Redesigning a minibinder against an NAD-dependent epimerase/dehydratase

The starting design is a 68-residue minibinder that rests a helix and a pair of strands against an NAD-dependent epimerase/dehydratase family protein from Weissella oryzae. All structures and binding effects described here are computed predictions, not laboratory measurements.

Target, possibly one domain of the protein: MEEQDIVYANLGPSPMAEMAKAVVKAAEKSNVRRLIWVATIGIYEEEPKAAIPEMRLQGGMMDDPNSYIGDEPLGADIIEASSIISTIIRPNLLTNDGQSDYVINARTDQVEVAEVSRGNVAHFISQLILQPEQYQNDSVAITNL

Starting design: ELDELLVEALAEELRDRDVPVATLELGGRPVPVAGPPEVLERIRRSVLARARRDGDRRRWRWRWWWRR

Modelled complex:
């Protein structure tokens, strides 16, 4: 199990697809075989249909690869299509609060739009780095309880 | 853009666990990285070798992220 190397990547604004390509290439050249990638809630349209349109428009349009919400899925797709063992983390709406209780949702779960503290996301990432066999080739959402 | 508050929270979680956190510049964009020390050192060496070979340190830069 010494072959499992973990690199955390958390990226800012567009273009996420271009950055995903660069990160995959760098990881391959450095013989990194395990990657944790932070995306965002909504990249699979997993929120309930009752979500207000203004919240989606703040992120852009799903079919516009230059918008935030259109670019994030492309980035995640690139990571998942690579040979690197990945975990896609999809935080809900971030707040600047500490660790508390949180829930993890699977790729296919419907997820309510809600908040998640940076403390909770950081805790989950740290646990995944320390126990890298969990959530291999998986995508999970994180939300405060 | 780098979410510095999230990186700070992660560095705090990992401080006592001997899991370093750093920021790598890829094409002028900051990328936080964390992982086992030997893995991060391997990545750091690769970055520095490329910066020296290419002569373009803006493309490949490395910064440790430490919290007390």
């Amino acid at each position: 199990m010494e072959e499992q190397d973990i690199v955390y990547a958390n990226l800012g604004p567009s273009p996420m697809a271009e950055m995903a390509k660069a990160v995959v290439k760098a990881a391959e050249k450095s013989n990194v075989r395990r990657l944790i990638w932070v995306a965002t809630i909504g990249i699979y349209e997993e929120e309930p249909k009752a979500a207000i349109p203004e919240m989606r428009l703040q992120g852009g349009m799903m079919d516009d690869p230059n918008s935030y919400i259109g670019d994030e899925p492309l980035g995640a797709d690139i990571i998942e299509a690579s040979s690197i063992i990945s975990t896609i983390i999809r935080p809900n709406l971030l707040t600047n609060d500490g660790q508390s209780d949180y829930v993890i949702n699977a790729r296919t779960d419907q997820v309510e739009v809600a908040e998640v503290s940076r403390g909770n996301v950081a805790h989950f990432i740290s646990q995944l780095i320390l126990q890298p066999e969990q959530y291999q080739n998986d995508s999970v959402a994180i939300t405060n309880l | 853009e780098l979410d510095e508050l999230l990186v700070e929270a992660l560095a705090e979680e990992l401080r006592d666990r001997d899991v370093p956190v750093a920021t790598l510049e890829l094409g002028g964009r900051p990328v936080p990285v964390a992982g086992p020390p030997e893995v991060l050192e391997r990545i750091r060496r690769s970055v520095l070798a490329r910066a020296r070979r290419d002569g373009d340190r803006r493309r490949w830069r490395w910064r440790w992220w430490w919290r007390r």

The binder's first helix lays Leu6, Leu10, Glu13, Leu14 and Arg17 along the target helix spanning Arg118 to Leu130. Its strands meet target Val7 to Asn10 and the helix carrying Met19, and its second helix reaches target Asp5. This design is the first running best. Each variant makes its substitutions in the running best, and they are kept only if it scores higher.

1. What happens with L14M and L26D? Result: The variant scores far below the starting design. Binder Leu14 touched target Ser126, and Leu26 lay against target Met19, Ala22 and Val23. The variant cannot be placed reliably, but a charged aspartate plausibly suits that nonpolar patch poorly.

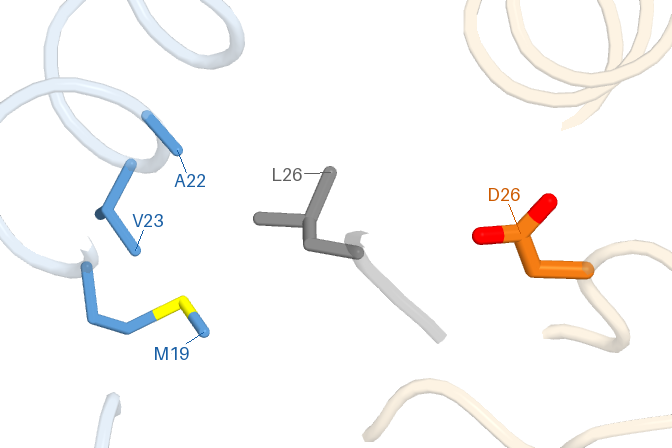
L26D laid onto the earlier pose, with the old side chain gray, the new one orange, and target Met19, Ala22 and Val23 blue. In every panel, a dashed line is a polar contact in that particular model; the text counts only contacts that most of the models share.

2. How do L2I, D3L and R29L fare? Result: Predicted binding is far worse. Binder Leu2 only grazed the target, but Asp3 formed a salt bridge with target Arg118, and Arg29 leaned on target Met19. No dependable arrangement emerges. Leucine cannot replace the charge pair, which may contribute.

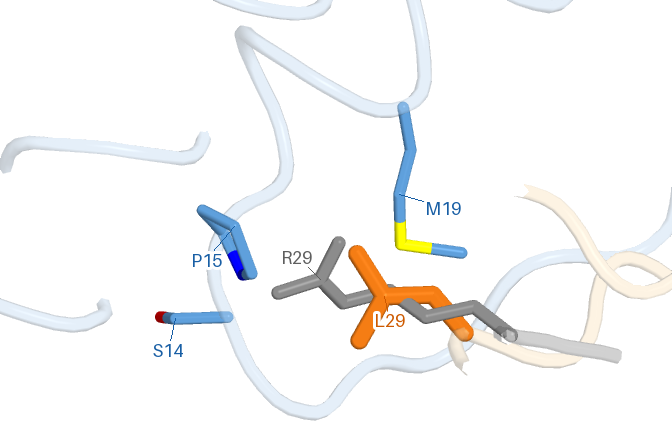
R29L beside target Ser14, Pro15 and Met19.

3. What do E13V and R42A do? Result: The pair scores far below the running best. Binder Glu13 lay on target Ala122, His123 and Ser126, while Arg42 paired with target Asp5 and hydrogen-bonded to the target backbone. The new pose is uncertain, though the shorter side chains probably cannot span those gaps.

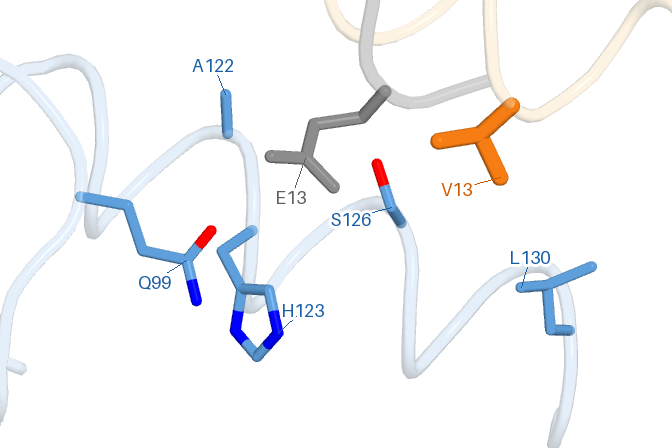
E13V with target Ala122, His123 and Ser126.

4. What follows from L5Y and P32V? Result: The variant is predicted to bind better and becomes the running best. Binder Tyr5 keeps leucine's contact with target Asn96 and adds Arg118, plausibly thanks to its larger ring. Binder Val32 meets target Ala9, where proline met Tyr8 and Asn10. Valine also suits a strand and supplies the backbone NH that proline lacks. Either substitution could account for the gain.

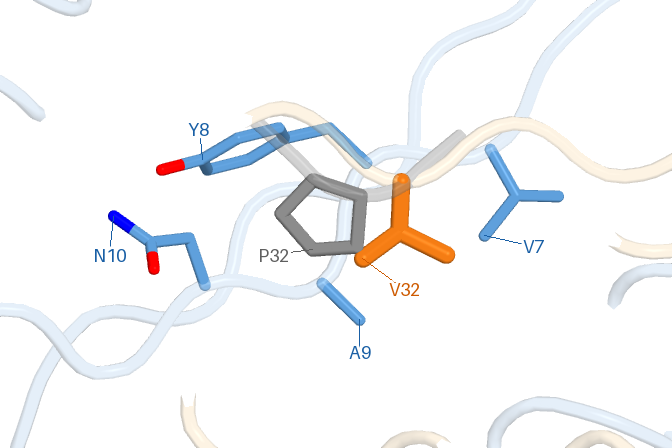
P32V alongside target Val7, Tyr8, Ala9 and Asn10.

5. How does the design respond to E1K, D3S, L6R and L26Q? Result: It scores far below the running best. The binder adopts another pose, losing its Asp3 salt bridge and Leu26 packing. Binder Leu6 had nestled among target Ala9, Leu11, Arg118, Val121 and Ala122, whereas Arg6 bonds to the backbone of target Ser30. A largely nonpolar pocket edged by arginine seems a poor home for positive charge.

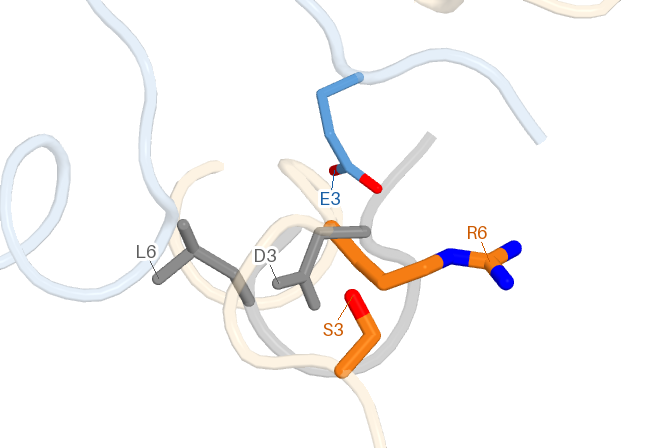
L6R and D3S with target Glu3, the old binder laid onto the new pose.

6. What is the effect of E1L, L10S and R29M? Result: Binding is predicted to be far worse. Binder Ser10 hydrogen-bonds to target Tyr8 but gives up leucine's packing against Ile125 and Ser126. Binder Met29 gains nonpolar contacts while losing the salt bridge Arg29 makes with target Glu18 in the running best, and Leu1 makes a backbone bond to target Gly12. The losses apparently outweigh the gains.

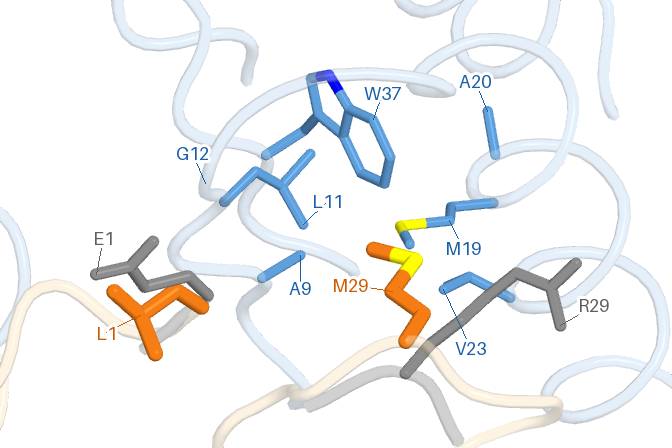
R29M and E1L among target Leu11, Gly12, Met19, Val23 and Trp37.

7. Where do E1F, R29W, V31Q and V32I leave the design? Result: It lands far below the running best. In a changed pose, binder Phe1 reaches target Pro13 and Tyr68, and Gln31 meets target Leu11 instead of Tyr8. Binder Trp29 has no lasting partner, and Ile32 hardly makes contact. The bulky rings may favor a placement that serves the strand poorly.

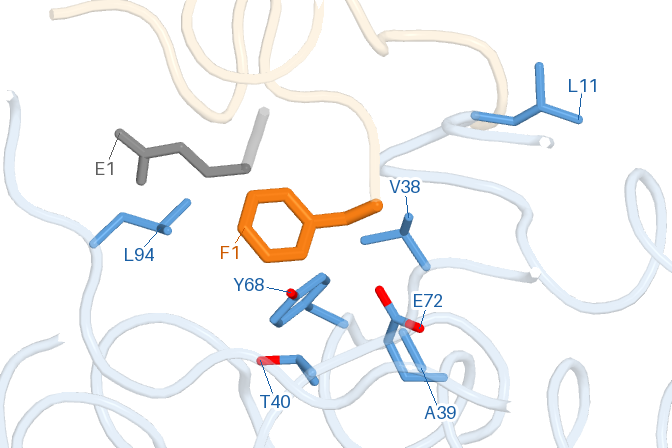
E1F near target Val38, Ala39, Tyr68 and Glu72, the old binder laid onto the new pose.

8. What comes of D3L, L10T, V19L and V33I? Result: The variant is predicted to bind far worse. Its placement is unresolved. The changes at binder positions 19 and 33 are chemically mild, so likelier causes are the lost charge opposite target Arg118 and a smaller, more polar residue facing target Ile125.

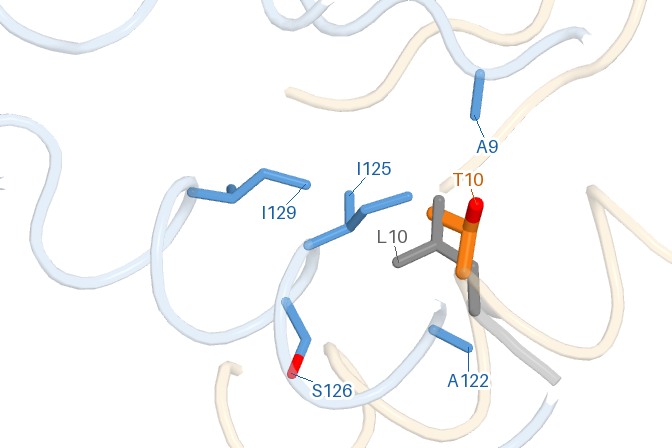
L10T laid onto the earlier pose, with target Ala122, Ile125, Ser126 and Ile129.

9. How do R29I, A34S and I43T compare? Result: The variant scores above the running best and replaces it. Binder Ile29 gives up the salt bridge to target Glu18 and sits against the hydrophobic Tyr8, Met19 and Val23. Binder Ser34 forms a backbone bond with target Asp5, which alanine only brushed. Binder Thr43 trades packing on target Ile6 for a hydrogen bond to Gln4, and the binder's N-terminus gains bonds to target Asn10 and Leu11. Closer backbone pairing may help, but no substitution is isolated.

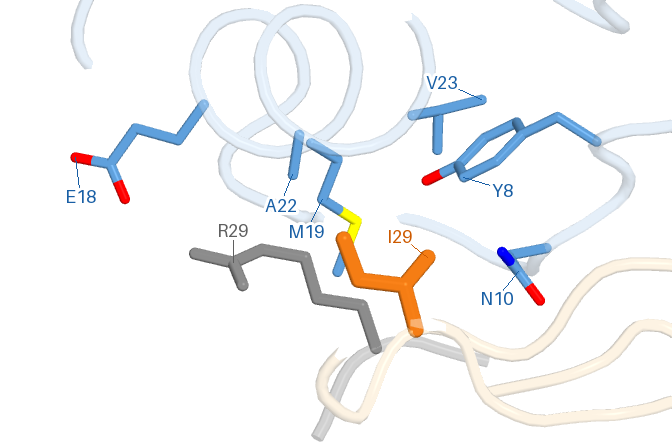
R29I with target Tyr8, Glu18, Met19 and Val23.

10. What happens with L2V, Y5K and L10R? Result: Predicted binding becomes far worse. Binder Leu2 bonded to target Asn10 through its backbone, Tyr5 rested on target Arg118, and Leu10 covered target Ile125 and Ile129. With no trustworthy structure, the suspects are repulsion between lysine and target Arg118, and a charge forced onto the isoleucines.

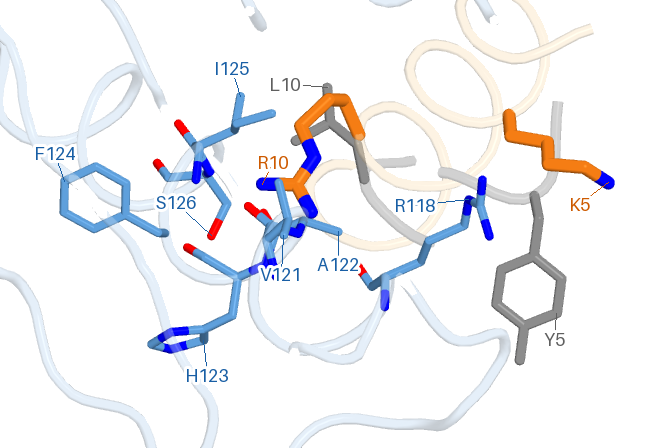
L10R and Y5K laid onto the earlier pose, beside target Arg118, Ala122, Ile125 and Ser126.

11. What do D3L and L14P bring? Result: They score far below the running best. Binder Asp3 again loses its charge, and Leu14 had contacted target Ser126, Ile129 and Leu130. The complex is not modelled with confidence, but proline would be expected to shrink that contact and disrupt the helix.

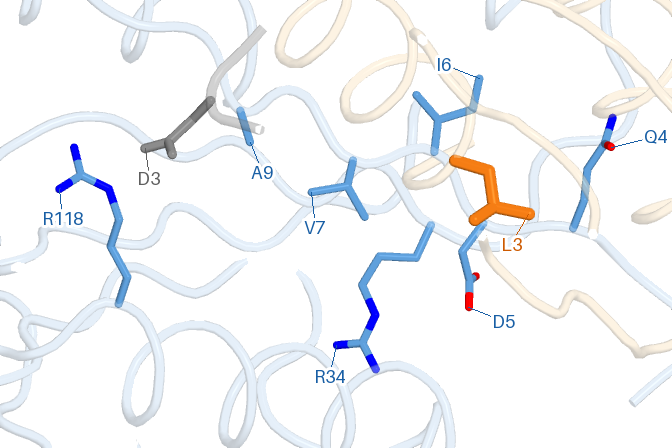
D3L laid onto the earlier pose, with target residues including Ala9 and Arg118.

12. How do D18G, I29V, V31I and W60F fare? Result: This variant is predicted to bind better, and its substitutions carry forward. Binder Val29 keeps target Tyr8 and Met19 but drops Val23, while Ile31 touches target Ile6 as valine did. Binder positions 18 and 60 make no persistent contact before or after. The contacts do not explain the gain.

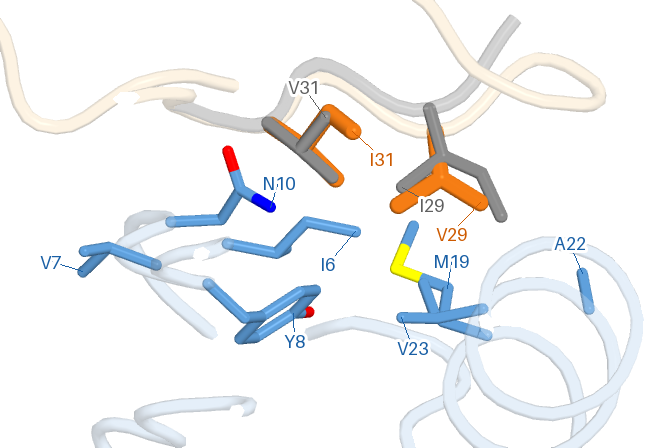
I29V and V31I beside target Ile6, Tyr8, Met19 and Val23.

13. What is the effect of A9L and I31Y? Result: The variant falls far below the running best. Binder Leu9 now leans on target Arg118, and Tyr31 meets target Tyr8 instead of Ile6. Meanwhile, the binder's first three residues lose their backbone bonds to target Ala9, Asn10 and Leu11. The added bulk may shift the binder enough to break them.

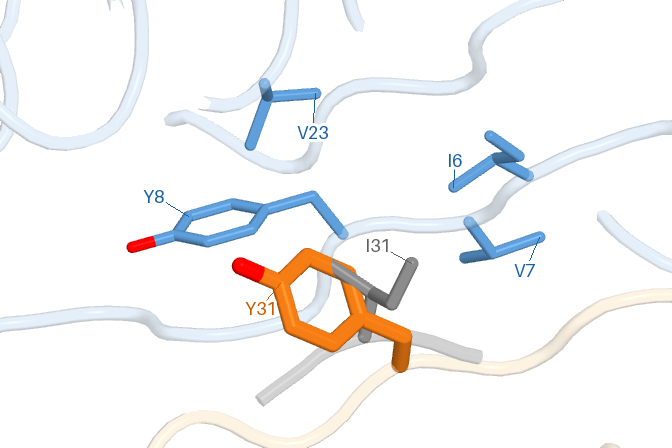
I31Y with target Ile6, Val7, Tyr8 and Val23.

14. What follows from L2N, V32M and G35P? Result: The variant is expected to bind far worse. Binder Leu2 bonded to target Asn10, Val32 both packed and paired its backbone with target Val7, and Gly35 skimmed target Glu3 and Gln4. No clear pose results. Methionine's weaker strand preference or proline's rigidity might disturb the pairing.

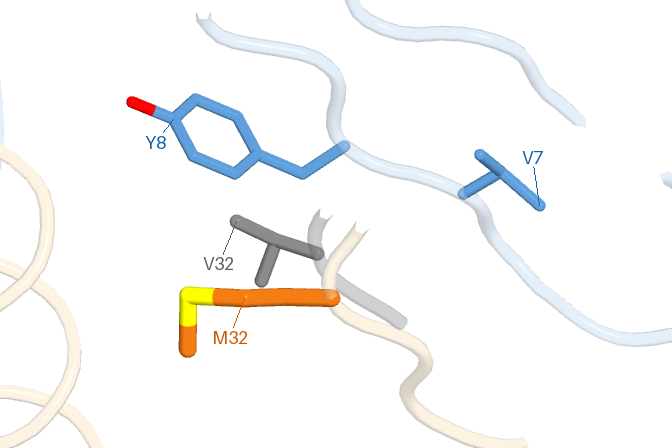
V32M next to target Val7 and Tyr8.

15. How does the design respond to E1L, L6T, L40D and R42V? Result: It scores far below the running best. Binder Leu40 and Arg42 were peripheral, whereas Glu1 engaged target Leu11, and Leu6 sat against target Arg118, Val121 and Ala122. The new contacts are uncertain, but threonine may underfill that site.

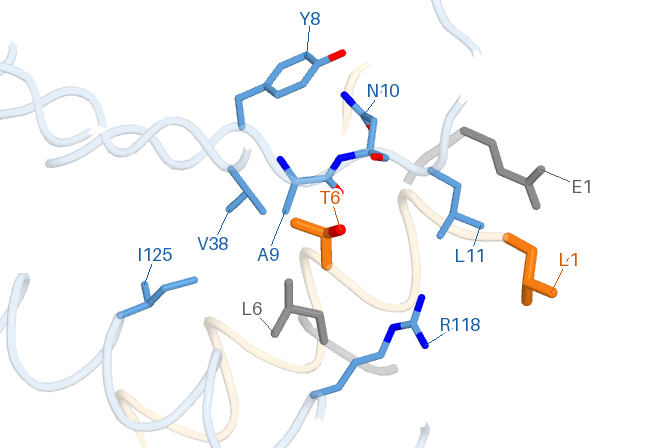
L6T and E1L laid onto the earlier pose, near target Ala9, Leu11, Arg118 and Ile125.

16. What comes of L10I, V19M and L26Q? Result: Predicted binding is far worse. Binder Val19 and Leu26 made only glancing contact, while Leu10 lay on target Ile125, Ser126 and Ile129. Isoleucine's branching may fit less well, or glutamine may unsettle the binder's fold, but without a reliable pose the cause stays open.

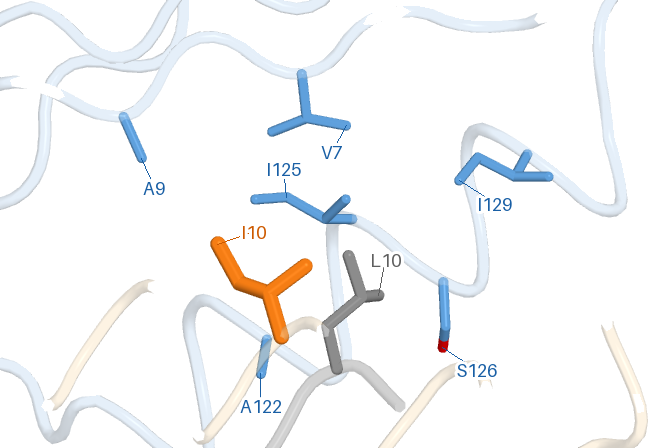
L10I among target Ala122, Ile125, Ser126 and Ile129.

The best design overall is variant 12, which scores far above the start and has a confidently predicted interface. It carries L5Y, D18G, R29V, V31I, P32V, A34S, I43T and W60F.

Final design: ELDEYLVEALAEELRDRGVPVATLELGGVPIVVSGPPEVLERTRRSVLARARRDGDRRRFRWRWWWRR

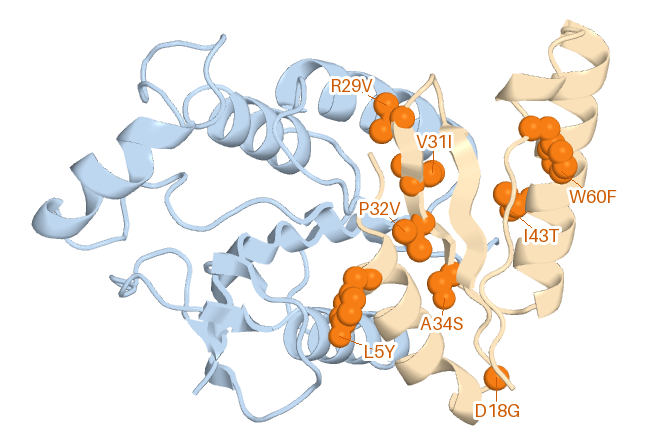
The final complex, with the target pale blue, the binder pale orange, and side chains that differ from the start as orange spheres.

What does this target want? Because every variant combines substitutions, preferences at single positions are inferences. The predictions favor binder leucines at 6, 10 and 14 along the target helix from Val121 to Leu130, flanked by binder Glu13 and Arg17. Around target Arg118, they favor an acidic side chain at binder position 3 and a tyrosine at 5.

They also favor backbone hydrogen bonds along target Asp5 to Leu11, made by the binder's N-terminus and second strand. That strand does best with compact, branched side chains (Val29, Ile31 and Val32) followed by Ser34, while binder Thr43 offers a polar partner to target Gln4.

The changes to avoid in the binder are those seen in variants predicted to bind far worse: replacing Glu1 or Asp3, exchanging the helix's contact leucines even for similar residues, making Leu26 polar, adding positive charge near target Arg118, crowding the strand with large rings, and putting proline in the helix or just after the strand.